The target was an RNA recognition motif, a common RNA-binding domain. The site lay along its helix from E15 to L24, with the flanking loops and the strand from N29 to I31. It combined a hydrophobic patch with two acidic side chains at one end.

Target sequence: MVKIFVGGLRPDVSELDLVMYISLYAQVNTIKVVRDKVTKRCKGYAFLEMASQAEAEKAVSMLNGETFSGQVLNIKISEEPAPAPKPYVKASKPYENRRPRS

The binder was an antibody Fv, its heavy chain (HC) and light chain (LC) each numbered sequentially.

Starting sequence: VH: QVELVQSGAEVKKPGESLKISCKGSGYTSPLNVVGWVRQAPGKGLEWMGIILPEESNTRYSPSFQGQVTISADKSISTAYLQWSSLKASDTAMYYCARVPINGPSPFFDYWGQGTLVTVSS VL: DIALTQPASVSGSPGQSITISCTGTSSNVGNGNSVSWYQQHPGKAPKLMIYEVSKRPSGVSNRFSGSKSGNTASLTISGLQAEDEADYYCSSYLPISIRFVFGGGTKLTVL

In silico complex, binder last:
């Protein structure tokens, strides 16, 4: 999984609309629209996990600088942060193993 | 295998409320968009709307905006279609279907068996 | 909103090839739109036959093929068989408005 940053989003953006748009060009696995905790409005950006490095590069090349809902998208591959220590011993699965809800 | 199982047939009178369900199973992706499609007796397929159950975001066809409510309960992988006051013209077969988003899209790859709603006085 | 136009009916004999058309506009078919085709037998749910204009899902016979030229998508069924007798619907996706539209449907009769 490769994370991308997607900026240039309107405050009223929906995860559905963004996923339906980006998936036309590249395989999206997860989406997180960053929202204000009180108002629930988008802070102007989202993070997506793409299926591979190739899919992430395709998303950037095809969509960076394109217009979505009247605003210009700013898309780039996110730098991965250094691993942080886990606060607890967890029984939870790795992120990709938690992917499907059946 | 992905499977969509819908609630059973309904016979209702005009003015009554109704909520029908579509339970999904066998999903291999964390994100699954579910659509609702109407087919009046002897007529064609009409797209009603889609929902992303994980976030409860919806998009309606203009023809059905304000006429129905699409909702979901992600904890049981179930989408719903709901009327507050049924009309005789709501008599139709209602299908749910999945729109895959981690591969080629957009289309409807798996369909529920349908729920027949009959509204008559 | 603009529906996709399909012929109401088409007929053919076993072994023949037939084509079902699905005509829209540049905004809903002609501009790179994703087009899909569904087969529906009486009393049954629709089944996906073709997606993204010309791709077949696993388990669909290679007798079914799809194409697009200008504002018209086409489903071609070669080697026509009695089991192909069904209703066929095209659908397109409109990415700007985030909508799906269906054609009116075509009844295929195998004579």
């Amino acid at each position: 999984m490769v994370k991308i940053f997607v900026g240039g989003l309107r405050p009223d953006v929906s995860e559905l609309d963004l996923v339906m748009y980006i998936s036309l060009y590249a395989q999206v696995n997860t989406i997180k629209v960053v929202r204000d905790k009180v108002t629930k409005r988008c802070k102007g950006y989202a993070f997506l996990e793409m299926a591979s490095q190739a899919e992430a590069e395709k998303a950037v090349s095809m969509l960076n600088g394109e217009t979505f809902s009247g605003q210009v998208l700013n898309i780039k591959i996110s730098e991965e942060p250094a691993p942080a220590p886990k606060p607890y011993v967890k029984a939870s699965k790795p992120y990709e193993n938690r992917r499907p809800r059946s | 295998q992905v499977e969509l199982v819908q609630s059973g047939a309904e016979v209702k009178k005009p003015g009554e409320s109704l909520k029908i369900s579509c339970k999904g199973s066998g999903y291999t992706s964390p994100l699954n968009v579910v659509g609702w499609v109407r087919q009046a007796p002897g007529k064609g397929l009409e797209w009603m709307g889609i929902i992303l159950p994980e976030e409860s975001n919806t998009r309606y066809s203009p023809s059905f905006q304000g006429q129905v409510t699409i909702s979901a309960d992600k904890s049981i992988s179930t989408a719903y279609l709901q009327w507050s006051s049924l009309k005789a013209s709501d008599t139709a077969m209602y299908y749910c279907a999945r729109v895959p988003i981690n591969g080629p899209s957009p289309f409807f790859d798996y369909w529920g068996q349908g729920t027949l709603v009959t509204v008559s006085s | 909103d603009i529906a996709l136009t399909q012929p109401a009916s088409v007929s053919g004999s076993p072994g023949q090839s037939i084509t079902i058309s699905c005509t829209g506009t540049s905004s809903n078919v002609g501009n790179g739109n994703s087009v899909s085709w569904y087969q529906q037998h009486p009393g049954k749910a629709p089944k996906l036959m073709i997606y993204e204009v010309s791709k077949r899902p696993s388990g669909v016979s290679n007798r079914f093929s799809g194409s697009k030229s200008g504002n018209t998508a086409s489903l071609t069924i070669s080697g026509l068989q009695a089991e192909d007798e069904a209703d066929y619907y095209c659908s397109s996706y409109l990415p700007i408005s985030i909508r799906f539209v269906f054609g009116g449907g075509t009844k295929l009769t195998v004579l």

In the starting model, HC V33, I50 and L52 surrounded target L16, while HC P106 and LC Y93, I98 and F100 gathered around target M20. HC N57 hydrogen-bonded to the start of the helix, HC R59 formed a salt bridge with target D17, and HC L31 rested on the strand. All structures and outcomes here were computed from predicted complexes and their interfaces, not measured. Each round was compared with the parent sequence, the best design up to that point.

## Round 1

The predicted interaction between the target and the HC V34->I, LC N33->Y variant benefited. Neither position held a steady target contact before or after. The pose shifted, bringing LC P95 against target L24 and taking LC I98 off target M20, but these contacts did not clearly explain the gain. Both substitutions entered the parent sequence.

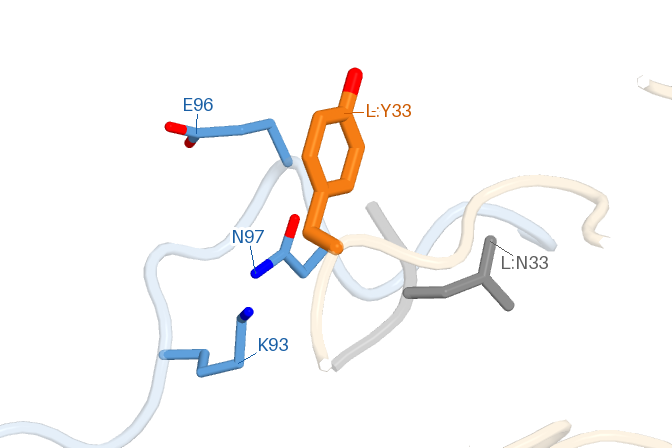
LC N33->Y is shown with the old side chain in gray, the new one in orange, and target K93, E96 and N97 in blue. Each close-up shows one of several predicted models, with close polar atoms joined by dashes; only those that persist from model to model count as bonds in the text.

## Round 2

Here LC N31->D was examined, and modelled binding was unaffected by it. Although the pose moved, neither the amide nor the acid at this CDR-L1 position engaged the target consistently. The parent sequence was kept.

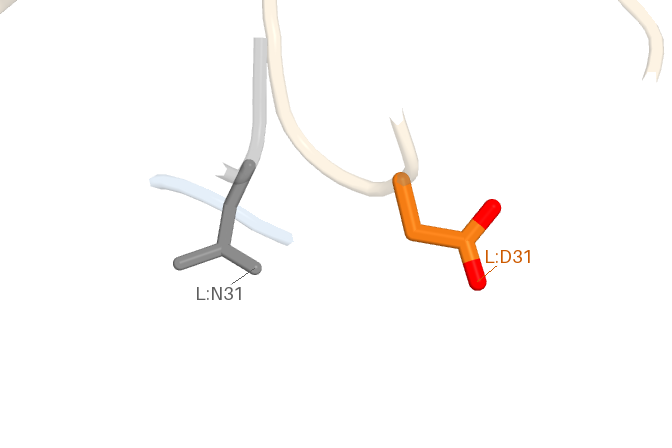
LC N31->D is shown, with no target residue near enough to be drawn.

## Round 3

In silico, HC G103->T raised affinity for the target. The glycine in CDR-H3 had only grazed target Q27 and Y88, whereas threonine made a backbone-to-backbone hydrogen bond with target S23. In the shifted pose, HC I101 met target S23 and HC N102 gained hydrogen bonds to target S23 and V28, at the cost of some packing on target M20 and L24.

Because its new bond used the main chain, threonine may have helped by restricting a flexible loop to a useful shape. The substitution was carried forward.

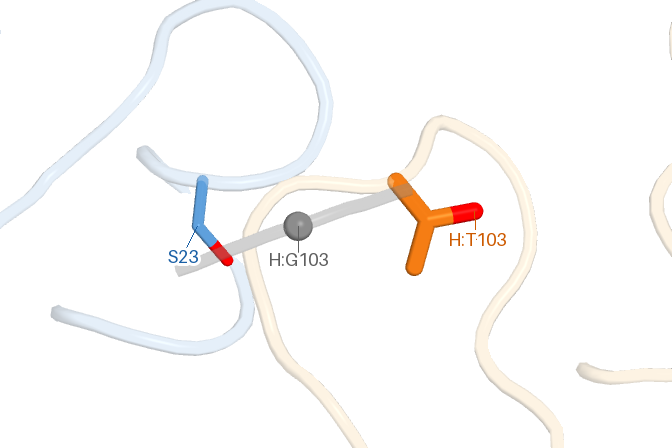
HC G103->T is shown beside target S23.

## Round 4

The computed interaction between the target and the HC P106->Y variant was unaffected. Tyrosine kept proline's packing against target M20 and L24, adding hydrogen bonds to their backbones and to target S23. HC I50 and LC F100 returned to target M20, while HC I101 left target S23. The richer contacts brought no clear advantage, so the parent sequence stood.

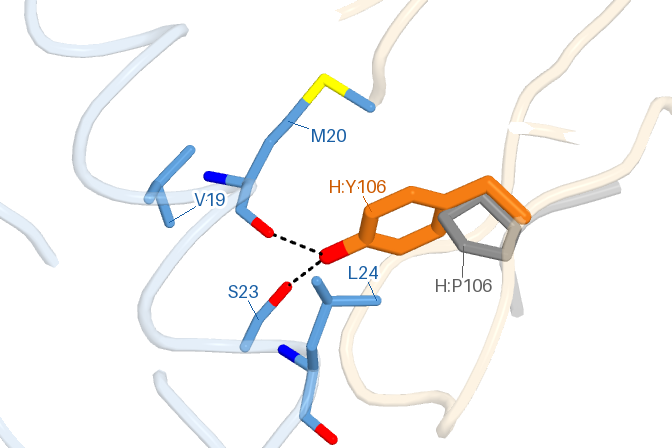
HC P106->Y is shown with target V19, M20, S23 and L24.

## Round 5

Here HC I101->S was examined, and predicted binding was greatly diminished by it. Isoleucine had lain against target S23 in the parent sequence. The serine variant could not be placed reliably on the target, leaving its contacts unknown. A bulky nonpolar side chain may have been needed to seat CDR-H3 on the helix, and isoleucine was retained.

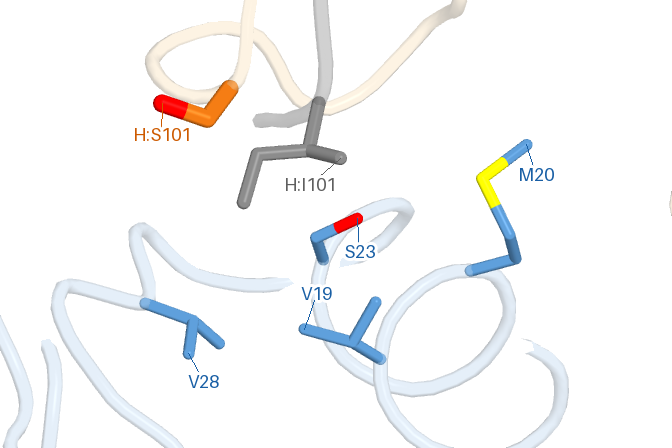
HC I101->S is overlaid on the parent's pose, with target V19, M20, S23 and V28.

## Round 6

In silico, HC V33->I, T58->A and P104->K together did not appreciably alter affinity. The larger HC I33 kept valine's contact with target L16 and also reached target M20. HC positions 58 and 104 stayed at the fringes of target L16 and L24, respectively. HC L31 gained target V19, but HC I101 and T103 lost their contacts with target S23, possibly offsetting the added packing. None was adopted.

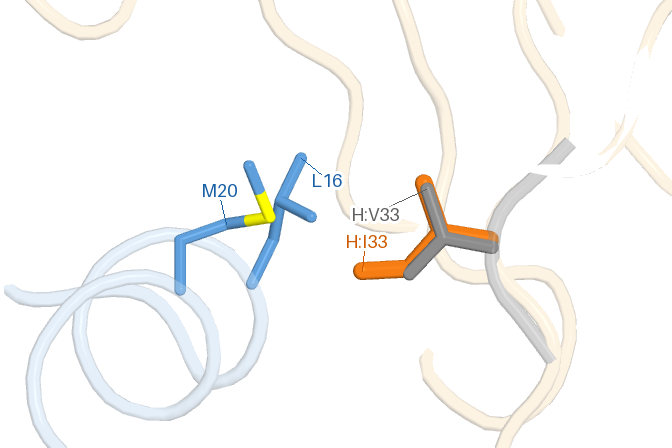
HC V33->I is shown with target L16 and M20.

## Round 7

The modelled interaction between the target and the HC I50->D, R59->Q variant suffered badly. Aspartate gave up most of isoleucine's packing on target L16, and glutamine replaced the salt bridge to target D17 with a hydrogen bond to target S14. The pose also shifted.

Putting a carboxylate beside a hydrophobic patch and removing a positive charge from an acidic neighbourhood were both plausible costs, though this round could not separate them. The pair was discarded.

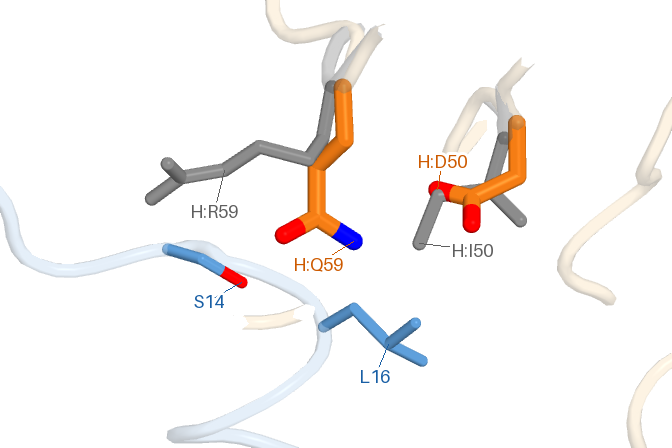
HC R59->Q and I50->D are shown with target S14 and L16.

## Round 8

Here HC T58->A was examined alone, and predicted binding was unaffected. Both residues merely brushed target L16, suggesting that this side chain contributed little. A change of pose restored HC I50 to target M20 and LC P95 to target L24, but the parent sequence remained.

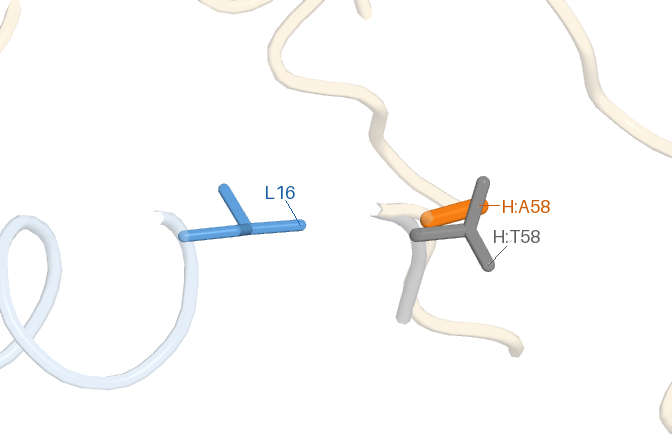
HC T58->A is shown near target L16.

## Round 9

In silico, HC N57->Q, T58->A and P106->G sharply lowered affinity. Glutamine preserved the hydrogen bonds to target E15 and L16 but no longer packed against L16, and alanine remained peripheral. Glycine lost proline's contact with target M20 and scarcely reached target L24. As the pose shifted, HC V33, I50 and V99 closed on target M20, while HC I101 and N102 lost contacts with target S23.

Since HC T58->A had been neutral alone, suspicion fell on the other two substitutions. All three were dropped.

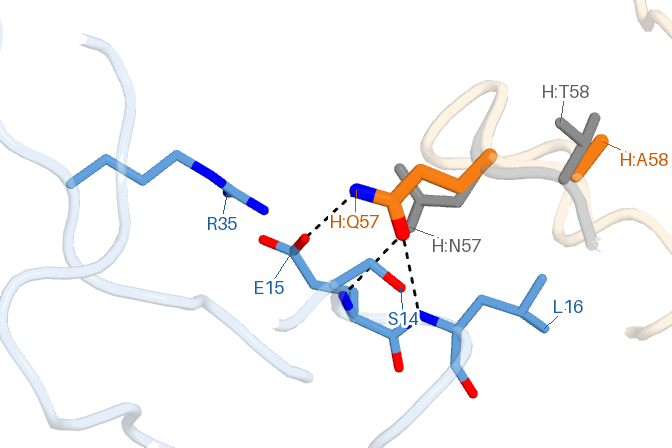
HC N57->Q and T58->A are shown with target S14, E15, L16 and R35.

## Round 10

The predicted interaction between the target and the HC V33->I, P53->L, P106->Y variant benefited. HC I33 added target M20 to its contact with L16. HC Y106 covered target M20 and L24 as proline had, and also hydrogen-bonded to target S23 and the M20 backbone. HC I50 and LC F100 rejoined target M20 and HC L31 reached target V19, although HC I101 left target S23.

Fuller enclosure of the methionine might have helped, but similar contacts had brought no gain in rounds 4 and 6, and HC position 53 had no stable target contact with either residue. Credit therefore went to the combination, which became the parent sequence.

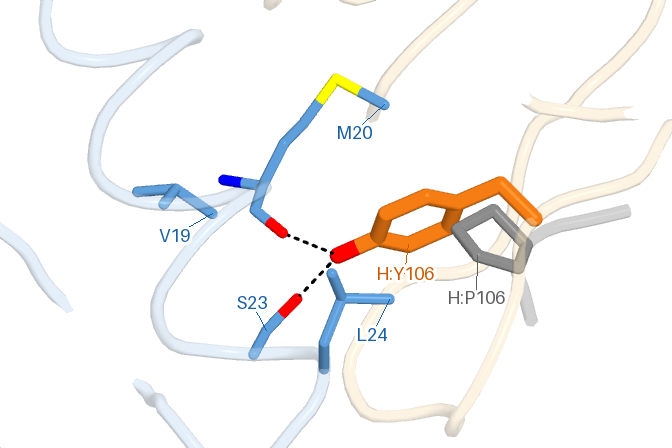
HC P106->Y is shown beside target V19, M20, S23 and L24.

## Round 11

Here HC L31->I, N102->S and Y106->W were examined, and computed binding was diminished by them. Isoleucine held the target strand but lost target V19. Serine gave up asparagine's hydrogen bonds to target S23, Q27 and V28. Tryptophan still bonded to target S23, but its packing moved from target L24 toward L16 and V19, and the bond to the M20 backbone disappeared.

HC T103 also lost its backbone bond in the altered pose, so a disturbed CDR-H3 was one possible cause. The variant was set aside.

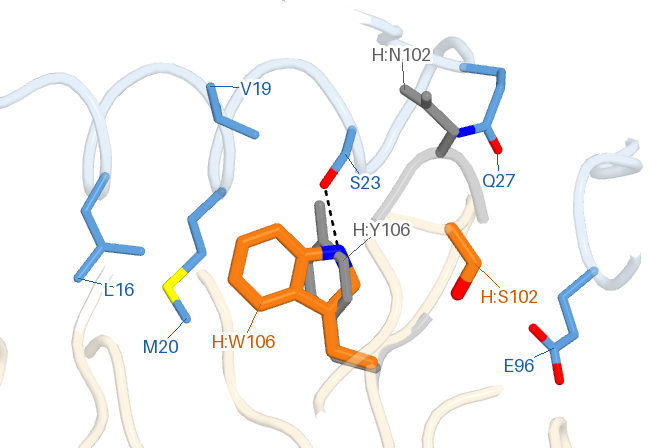
HC Y106->W and N102->S are shown with target L16, V19, M20, S23 and Q27.

## Round 12

In silico, HC L31->S with N57->H lowered affinity by a large margin. Leucine had spanned target V19, N29, T30 and I31, whereas the small, polar serine hardly reached the strand. Histidine kept the bonds to target E15 but lost the one to the L16 backbone, along with packing on target S14 and L16. Both ends of the site thus lost contacts, and either loss could have mattered. Neither substitution was kept.

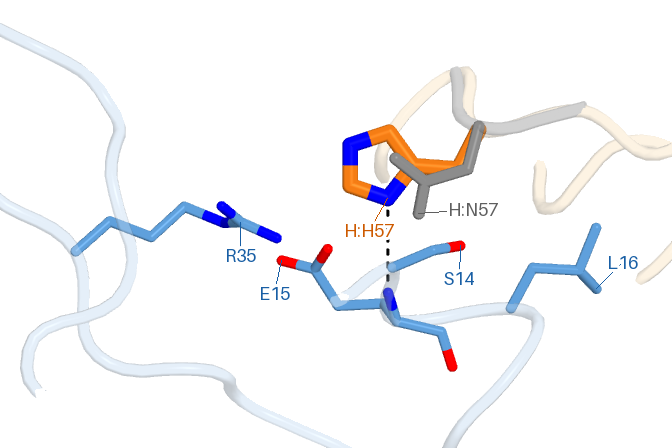
HC N57->H is shown with target S14, E15, L16 and R35.

## Round 13

The modelled interaction between the target and the variant with HC P104->K, HC Y106->P and LC N31->D was unaffected. HC position 104 still only skimmed target L24, and LC position 31 stayed out of contact. The restored proline lacked tyrosine's hydrogen bonds but still covered target M20 and L24, suggesting that packing mattered more there than those bonds. The parent sequence was unchanged.

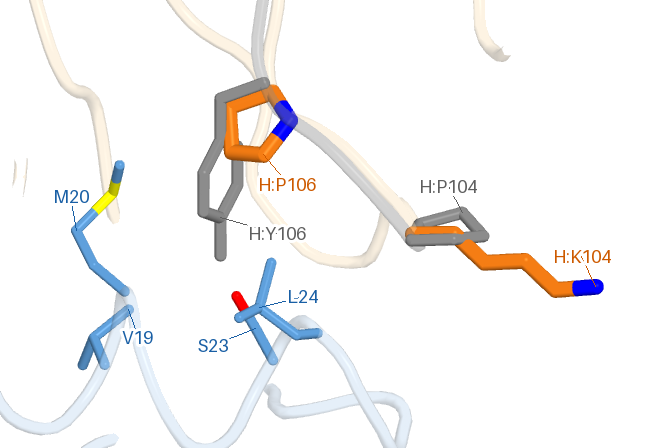
HC Y106->P and P104->K are shown with target V19, M20, S23 and L24.

## Round 14

Here HC N102->R and Y106->F were examined, and predicted binding was unaffected by them. Phenylalanine lay against target M20, S23 and L24 without tyrosine's hydrogen bonds. Arginine lost asparagine's bonds and made only glancing contact with target S23 and Q27. New hydrogen bonds from HC I101 to target Q27, and from HC T103 to the target S23 backbone in place of its earlier one, may have compensated. The pair was not carried forward.

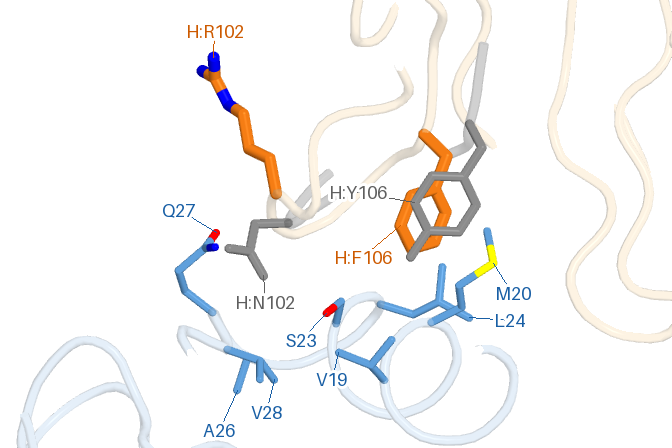
HC Y106->F and N102->R are shown with target M20, S23, L24, Q27 and V28.

## Round 15

In silico, HC L53->P with Y106->G greatly lowered affinity. HC position 53 again made no lasting contact, while glycine lost all of tyrosine's contacts with target M20, S23 and L24. HC V99, LC Y93 and LC P95 took up some of that packing, but HC L31 lost target V19 and I31.

As in round 9, glycine at HC 106 accompanied a large loss. This suggested a need for a side chain there, although that substitution was not isolated in either round. The parent sequence stood.

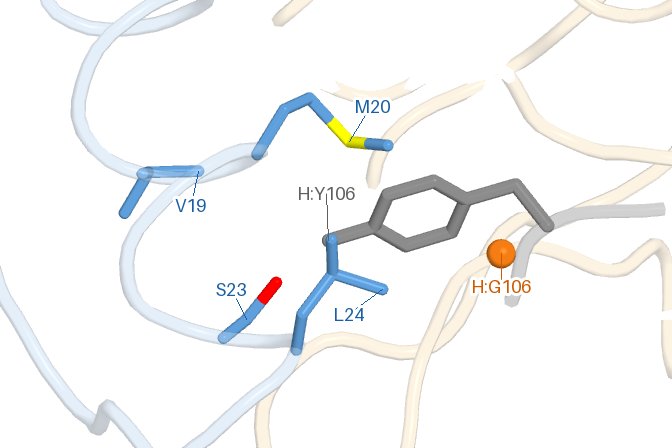
HC Y106->G is shown with target V19, M20, S23 and L24.

## Round 16

The computed interaction between the target and the HC N57->Q variant was unaffected. The longer amide preserved the hydrogen bonds to target E15 and the E15 and L16 backbones. It stopped packing on target L16, a contact that HC R59 picked up. This tolerance, though seen in a later parent, pointed toward glycine as the main liability in round 9. Asparagine was retained.

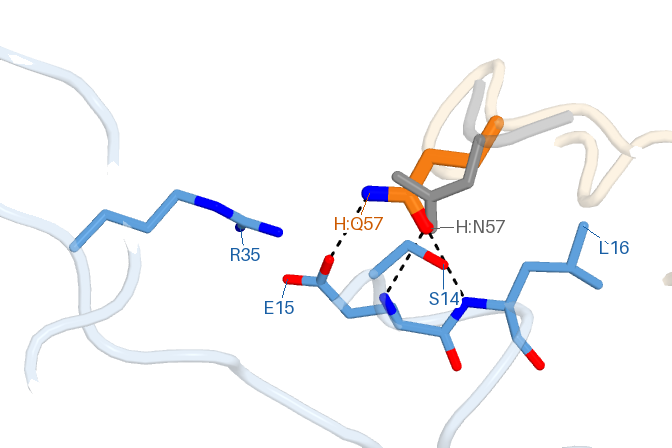
HC N57->Q is shown with target S14, E15, L16 and R35.

## Round 17

In silico, HC P104->K alone did not appreciably alter affinity. Lysine, like proline, had only marginal contact with target L24, consistent with a tolerant position at the rim of the interface. It was not adopted.

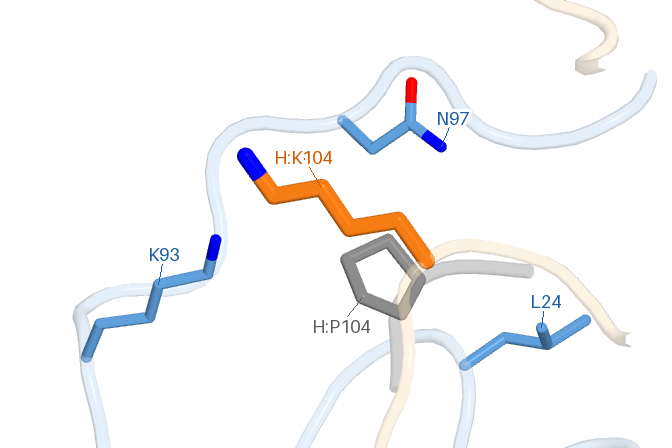
HC P104->K is shown with target L24, K93 and N97.

## The resulting design

The best design came from round 10 and carried HC V33->I, V34->I, P53->L, G103->T and P106->Y, with LC N33->Y. It was predicted to bind far better than the starting sequence, and its interface was modelled with confidence.

Final sequence: VH: QVELVQSGAEVKKPGESLKISCKGSGYTSPLNIIGWVRQAPGKGLEWMGIILLEESNTRYSPSFQGQVTISADKSISTAYLQWSSLKASDTAMYYCARVPINTPSYFFDYWGQGTLVTVSS VL: DIALTQPASVSGSPGQSITISCTGTSSNVGNGYSVSWYQQHPGKAPKLMIYEVSKRPSGVSNRFSGSKSGNTASLTISGLQAEDEADYYCSSYLPISIRFVFGGGTKLTVL

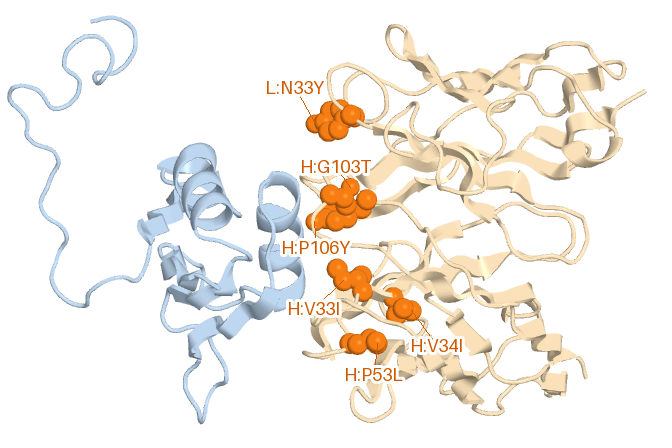
The whole complex is shown with the target in pale blue, the binder in pale orange, and side chains that differ from the start as orange spheres.

The predictions favored nonpolar cover over the target helix: HC I33, I50 and L52 around target L16, HC L31 and I101 on target V19, and HC I33, I50 and Y106 with LC Y93 and F100 around target M20. HC L31 also bridged to the target strand. At HC 106, tyrosine, phenylalanine and proline all appeared suitable, each covering target M20 and L24.

Around this core, they favored an amide at HC 57 to bond with the start of the helix, arginine at HC 59 opposite target D17, and threonine over glycine at HC 103, whose backbone bonded to target S23. HC N102 bonded to the adjoining target loop but appeared replaceable by arginine. The substitutions tried at HC 58, HC 104 and LC 31 made little difference.

The clearest thing to avoid was serine at HC 101, followed by glycine at HC 106. HC I50->D with R59->Q, HC L31->S with N57->H and, less severely, HC L31->I with N102->S and Y106->W were disfavored as combinations. Overall, the models preferred a binder that kept the hydrophobic patch covered and met its edges with matching polar groups.